The target is the TonB-dependent receptor plug domain-containing protein of Terrimonas ferruginea.

Target sequence: MKRALLIVMACGLFMAAEAQKQERALTRNEELNRAYCRGLFASADGTFFDMMDPKVSAGSQGFMNILDFLEGRVPNLTLRKGEDFLRVPYIRGNRASIFLNEIPINPGMLTGIPITDVAMIKVIRGPFAGGAGSATGGAVAIYTINSDSEE

Starting binder sequence: QDYIERNLRRYISKFENEEDYERYRRNFERFYRESVGYMSPSQREYLRRMRRYLEEFREDFRERFRRRRQ

Structure prediction before any mutation:
Amino acid sequence: MKRALLIVMACGLFMAAEAQKQERALTRNEELNRAYCRGLFASADGTFFDMMDPKVSAGSQGFMNILDFLEGRVPNLTLRKGEDFLRVPYIRGNRASIFLNEIPINPGMLTGIPITDVAMIKVIRGPFAGGAGSATGGAVAIYTINSDSEE
Amino acid sequence: QDYIERNLRRYISKFENEEDYERYRRNFERFYRESVGYMSPSQREYLRRMRRYLEEFREDFRERFRRRRQ
């Protein structure tokens, strides 16, 4: 009886801790969405990377390219070489579009953006209602530190 | 808000010539045509605003590159 009670109590504490962790993550995603997503992606669900969080940015230091950072961290995201030898994101085997501060860009422009300039990344999976014809895999929405700067 | 105008202008200002700007405009028009059927009304309005800004900027950028050639 006492061993069974201790096991039940330990399981309850573990489940409560996991629930609290999940609730904090959802609240953080809502904060990031409100801070960065201005219209095109404001209502789209996705996976958020807060690059201003030291734990996340520390993990990015070994990567020169934002897409390389994402490849190891977004399930089913892979990089393939396109027609111009540029690395193009694919999600679940379908091409994803790339946006910079909610402006559609080609992959070539992304190589000129240091990962240290990136404040937040939102990855949208599945058929995205804003994808170009071949971009049914979703979207990689990149937000820079200076997105609101007047300069 | 000016967010679209500011960031679009910042992005297109990096183009070195008129051909790159016009290529971007053509690619944007194709993206718009292929995507608008999948979008919510608010997303469509966002893209319409962006399209209008691209047209408004067009003459400024064409004039800018003409002056550079002289």

All structures and effects on binding described here are computational predictions, not measurements.

What happens when the starting binder receives E34->I and Y46->K? E34, in helix 2, only grazes the target's G131 and A132, while Y46, in helix 3, packs against target G39 and L40 and hydrogen-bonds to the E102 backbone. The design underperforms badly in silico, and no reliable binding pose emerges. Losing the tyrosine ring may be responsible, though the mutations cannot be separated.

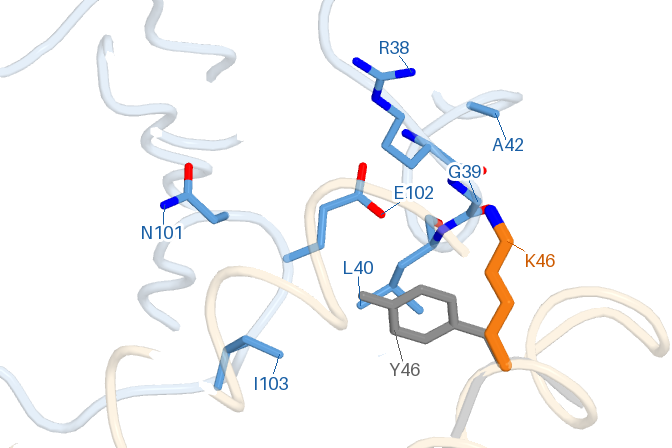
Y46->K, overlaid on the earlier pose near target G39, L40 and E102, with the old side chain gray, the new one orange and target residues blue. Here and below, any dashes link polar atoms that lie close in one sampled model; the text follows the consensus of the predictions, so the two can differ.

How does the binder fare with L8->M and Y24->N? L8, in helix 1, rests on target I103, and Y24, in helix 2, lies against target P104 and hydrogen-bonds to its backbone. The pair is predicted to destabilize the complex. M8 still meets I103, but N24 leaves P104 to bond with target N106. A small amide probably cannot replace an aromatic face against proline.

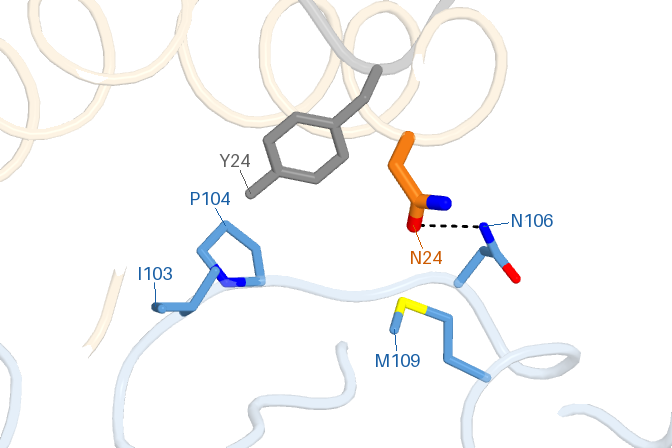
Y24->N beside target P104 and N106.

What do Y3->R and K14->L do in helix 1? Y3 contacts target R38, N101 and S147, and K14 leans on target M109. This design outperforms the start in silico and becomes the best design so far, so both mutations are carried forward. R3 stays against R38 and forms a salt bridge with target D148, while L14 keeps the M109 contact. The charge pairing could help, as could placing a nonpolar leucine beside methionine.

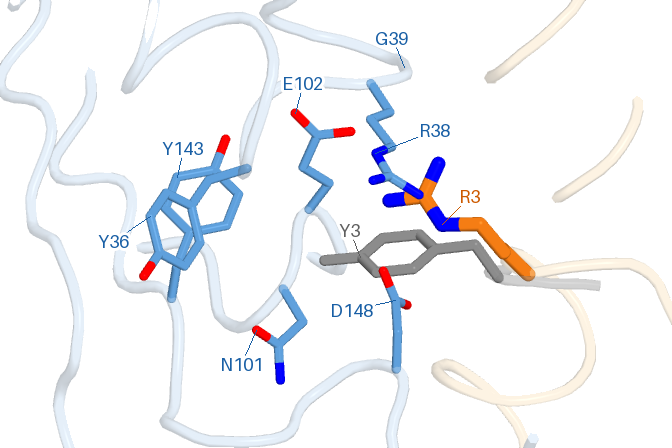
Y3->R with target R38, N101 and D148.

What is the effect of F15->W and M39->F, both in binder loops? F15 has only brushed target N106, and M39 now sits against target F128. The prediction is a less stable complex than with the best design so far. W15 finds no lasting partner, and although F39 touches F128, the binder's F31 loses that contact. The bulkier side chains may disturb nearby packing without adding any.

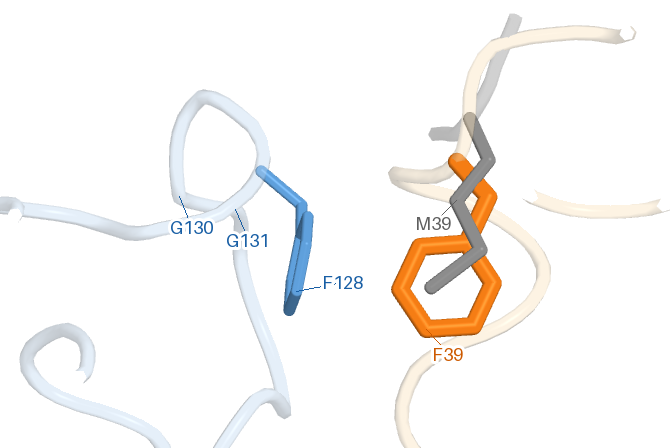
M39->F next to target F128.

How do I12->L and M50->L affect the complex? I12, in helix 1, has no consistent contact with the target, while M50, in helix 3, covers target I103 and P104. The mutations are predicted to stabilize it, and both pass into the new best design so far. L12 remains off the interface and L50 packs only on I103, so the contacts do not explain the gain. Leucine may favor the helices or fit the binder's core better.

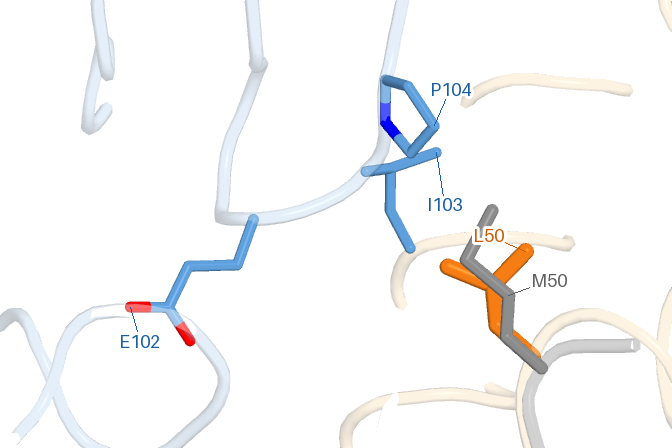
M50->L near target I103 and P104.

What comes of R3->W and L14->W? In the best design so far, R3 touches only target R38, and L14 lies on target M109. Predicted stability is essentially unchanged, and neither mutation is kept. W3 spreads over target R38, N101 and E102 and hydrogen-bonds to S147 and D148, while W14 moves to target L100 and I113. The binder's N7 meanwhile loses its contacts with target I103 and the N101 backbone, which may offset the additions.

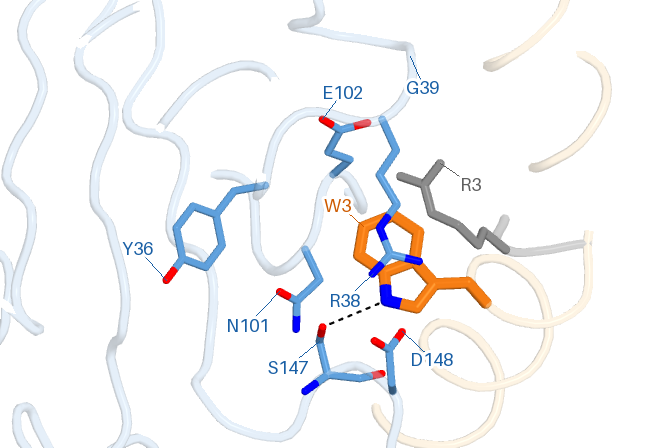
R3->W among target R38, N101, S147 and D148.

Where do S35->N and Y46->H lead? S35, in helix 2, skims target A129, and Y46 lies across target G39, L40 and E102, bonding to the E102 backbone. In silico, the design underperforms the best design so far. N35 makes only glancing contacts. H46 preserves the hydrogen bond but packs on L40 alone, suggesting that the breadth of the tyrosine ring matters too.

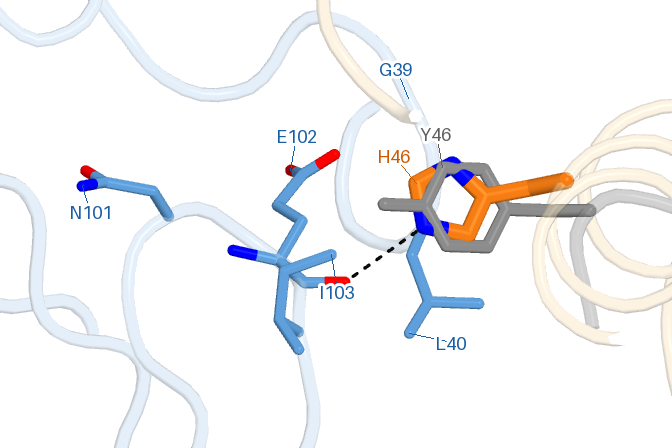
Y46->H beside target G39, L40 and E102.

What follows from Y11->N and L50->S? Y11, in helix 1, spans target I103, I105 and M109 and hydrogen-bonds to the N106 backbone, while L50 meets I103. A large destabilization is predicted. N11 shifts to hydrogen bonds with target L100 and N101, and S50 scarcely reaches I103. Both mutations withdraw nonpolar surface from the same hydrophobic patch, and the new bonds apparently cannot compensate.

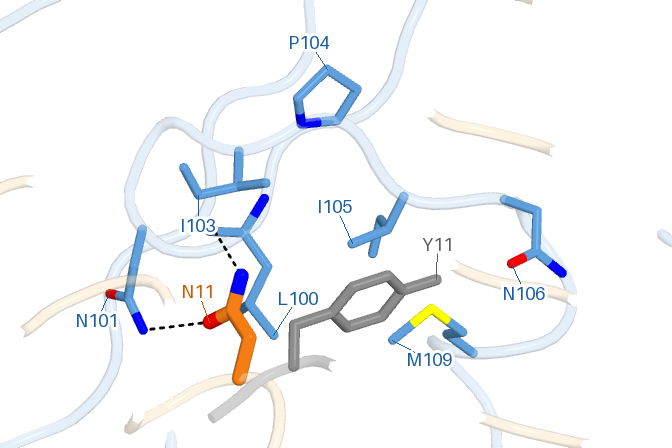
Y11->N near target L100, N101, I103, I105 and M109.

How does the design respond to R6->L and L50->E? R6, in helix 1, hydrogen-bonds to the backbone of target S147 and lies against E150, while L50 sits on target I103. It underperforms by a wide margin in silico, with no dependable pose. Leucine cannot make arginine's side-chain hydrogen bond, and glutamate would bring a charge against isoleucine, so either could be costly.

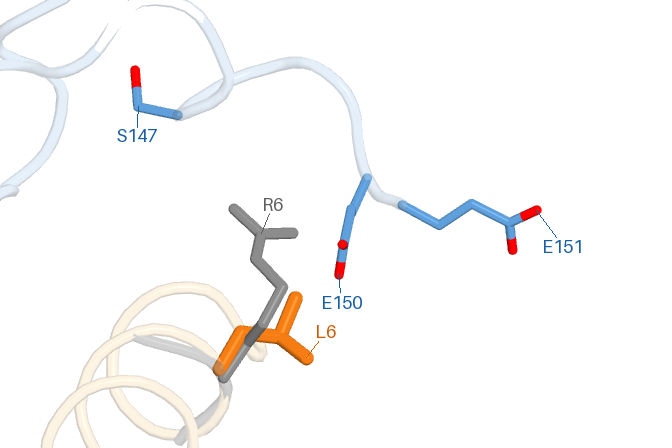
R6->L, overlaid on the earlier pose beside target S147, E150 and E151.

What results from Y11->L and E55->R? Y11 covers target I103, I105 and M109 and bonds to the N106 backbone, whereas E55, in helix 3, stays clear of the target. The design performs about as well in silico as the best design so far, which is retained. L11 still packs on I105 and M109, the binder's F31 and L50 pick up target P104, and R55 finds no steady partner. Nonpolar packing at position 11 may therefore matter more than the hydrogen bond.

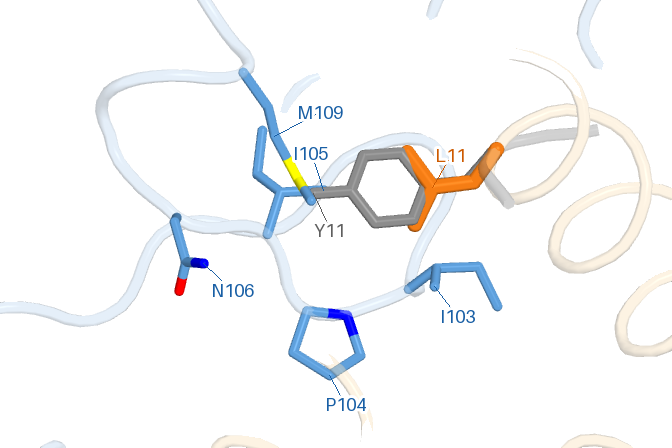
Y11->L against target I105 and M109.

What if Y46->H is paired with L50->W? These helix 3 neighbors cover target G39, L40 and E102, and target I103, respectively. The complex is predicted to be greatly destabilized, and the binder cannot be placed with confidence. Histidine at 46 still allowed a pose alongside S35->N, so crowding by tryptophan is a plausible additional cause.

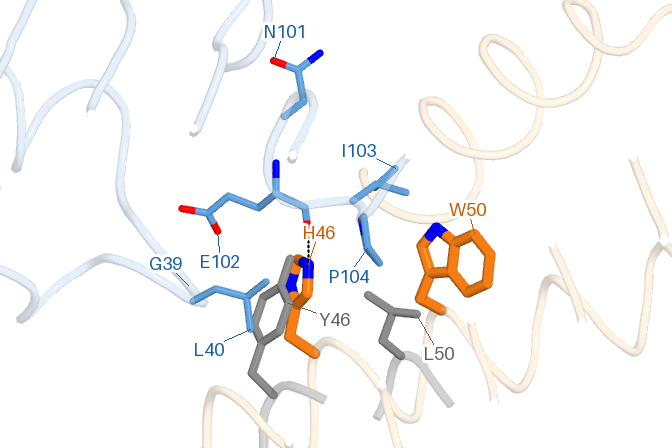
Y46->H and L50->W near target L40, E102, I103 and P104.

How do R3->Q and L8->M play out? R3 rests against target R38, and L8 against target I103. Together they underperform in silico. Q3 trades R38 for target D148, M8 stays on I103, and the binder's N7 loses both I103 and its bond to the target's N101 backbone. Helix 1 seems to sit differently. L8->M has now appeared in two underperforming designs, though never alone.

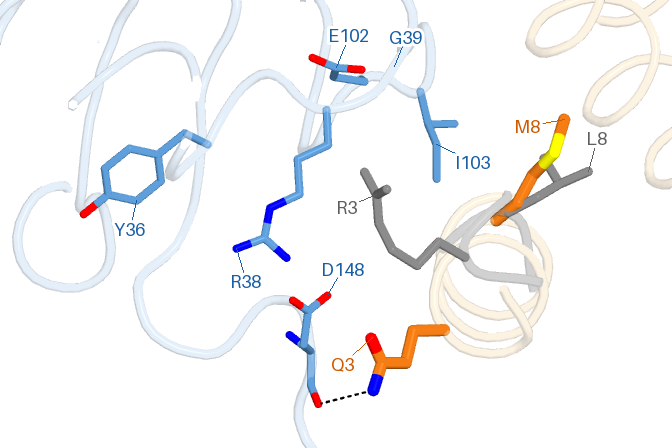
R3->Q and L8->M with target R38, I103 and D148.

What changes with R6->K and F31->Y? R6 engages target E150 and the S147 backbone, and F31, in helix 2, nestles against target F99 and A129. Predicted stability falls relative to the best design so far. K6 merely grazes S147, and Y31 keeps F99 but loses A129. Lysine may lack arginine's reach and bonding geometry, and the added hydroxyl may suit this nonpolar spot poorly.

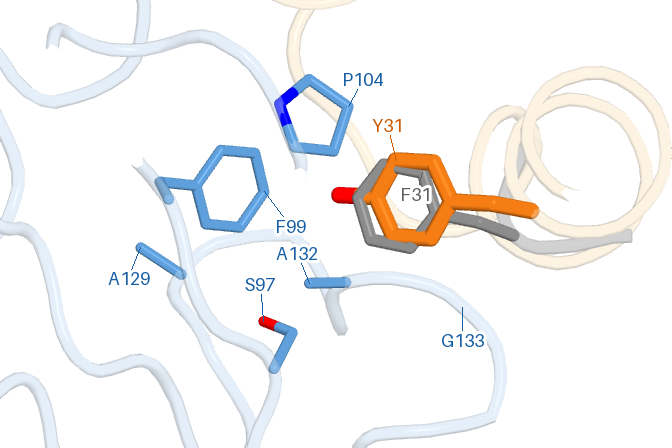
F31->Y near target F99 and A129.

What is predicted for M39->L and Y46->M? M39 lies on target F128, and Y46 on target G39, L40 and E102. The design underperforms severely in silico and yields no trustworthy pose. Methionine offers neither the flat ring nor the hydroxyl that bonds to the E102 backbone, which is a possible cause, although leucine at 39 may also contribute.

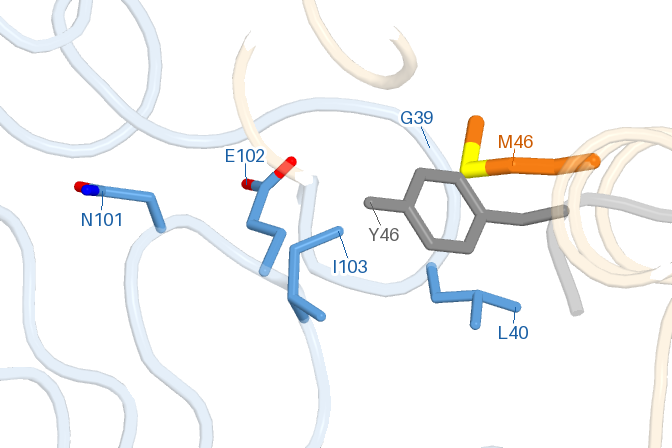
Y46->M beside target G39, L40 and E102.

How does the complex take F28->L and Q43->A? F28, in helix 2, presses on target P104, while Q43, in helix 3, contacts target L40 and F128 and hydrogen-bonds to the L40 backbone. The mutations are predicted to destabilize it sharply, leaving the pose uncertain. Shrinking both side chains probably weakens separate anchors at once, and alanine cannot make glutamine's hydrogen bond.

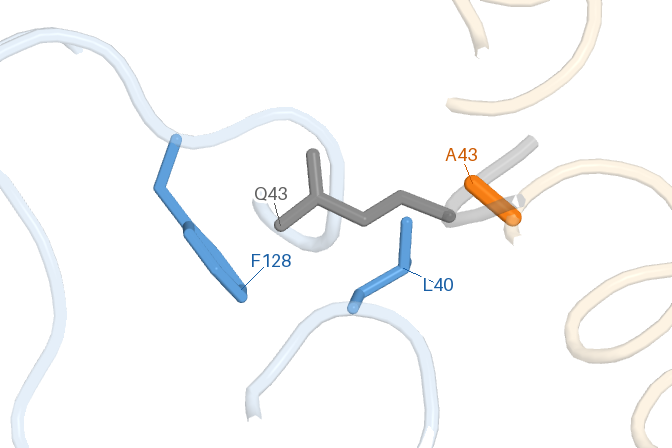
Q43->A near target L40 and F128.

What about N7->S together with Y46->N? N7, in helix 1, packs against target N101 and I103 and bonds to the N101 backbone, and Y46 bonds to the adjacent E102 backbone while covering G39 and L40. In silico, the design underperforms heavily, without a convincing pose. The shorter replacements may both fall short of this stretch of target backbone.

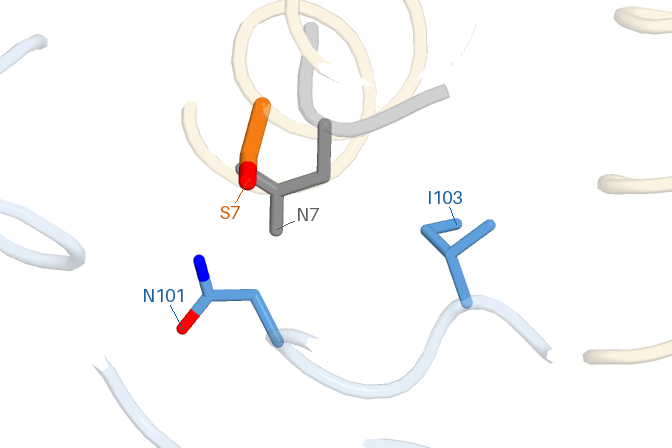
N7->S, overlaid on the earlier pose beside target N101 and I103.

What do R3->A and L50->R bring? R3 contacts target R38, and L50 contacts target I103. A far less stable complex is predicted, with no reliable placement of the binder. Alanine gives up most of the side chain at position 3, but that position accepted tryptophan and glutamine without losing the pose. A long, charged arginine against I103 seems the likelier cause.

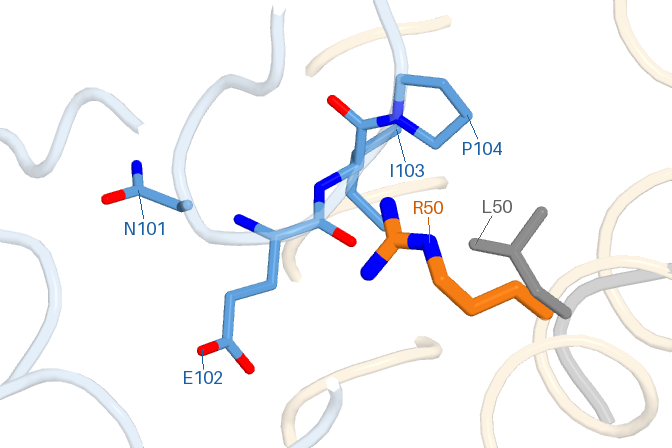
L50->R, overlaid on the earlier pose near target I103 and P104.

What happens with L14->K and Q43->S? L14 packs on target M109, and Q43 touches target L40 and F128 while bonding to the L40 backbone. The design markedly underperforms the best design so far in silico. K14 has no stable contact, S43 only brushes target L40 and A129, and the binder's L47 comes away from L40. Since the starting design also had K14, serine's inability to reach the L40 backbone may explain much of the drop.

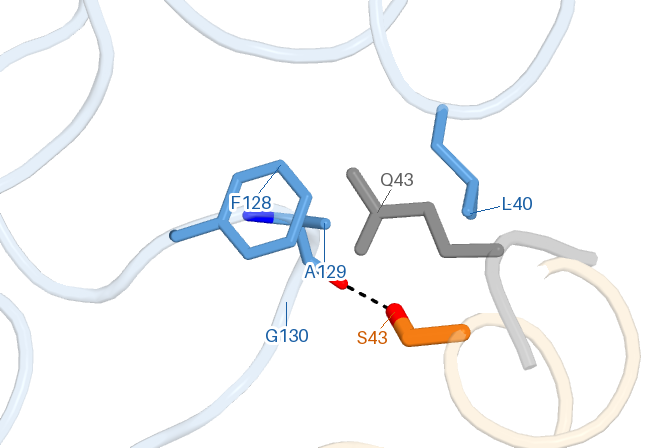
Q43->S near target L40, F128 and A129.

The best design overall carries Y3->R, I12->L, K14->L and M50->L. It outperforms the start in silico and has a confidently predicted interface.

Final binder sequence: QDRIERNLRRYLSLFENEEDYERYRRNFERFYRESVGYMSPSQREYLRRLRRYLEEFREDFRERFRRRRQ

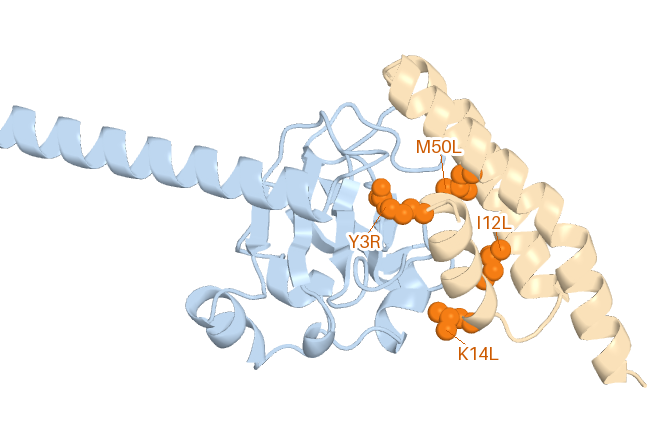
The final complex, with the target pale blue, the binder pale orange and side chains that differ from the start as orange spheres.

What does this target want from a binder? With the caveat that mutations always came in pairs, the predictions favor nonpolar cover for the target's I103, P104, I105 and M109, supplied by binder L8, Y11, L14, F15, Y24, F28 and L50, with F31 against target F99 and A129. Position 11 appears to accept tyrosine or leucine. Position 50 favors a medium-sized hydrophobic residue, as every design with serine, glutamate, arginine or tryptophan there is predicted to be far less stable.

The predictions also favor side chains that reach the target's backbone: binder R6 to S147, N7 to N101, Y24 to P104, Q43 to L40 and Y46 to E102. Every design that replaces one of these underperforms in silico. Position 3 is more flexible, with arginine and tryptophan appearing in comparable designs. The changes to avoid are shortening the hydrogen-bonding side chains, removing the tyrosine ring at 46, and putting charged or small polar residues against target I103.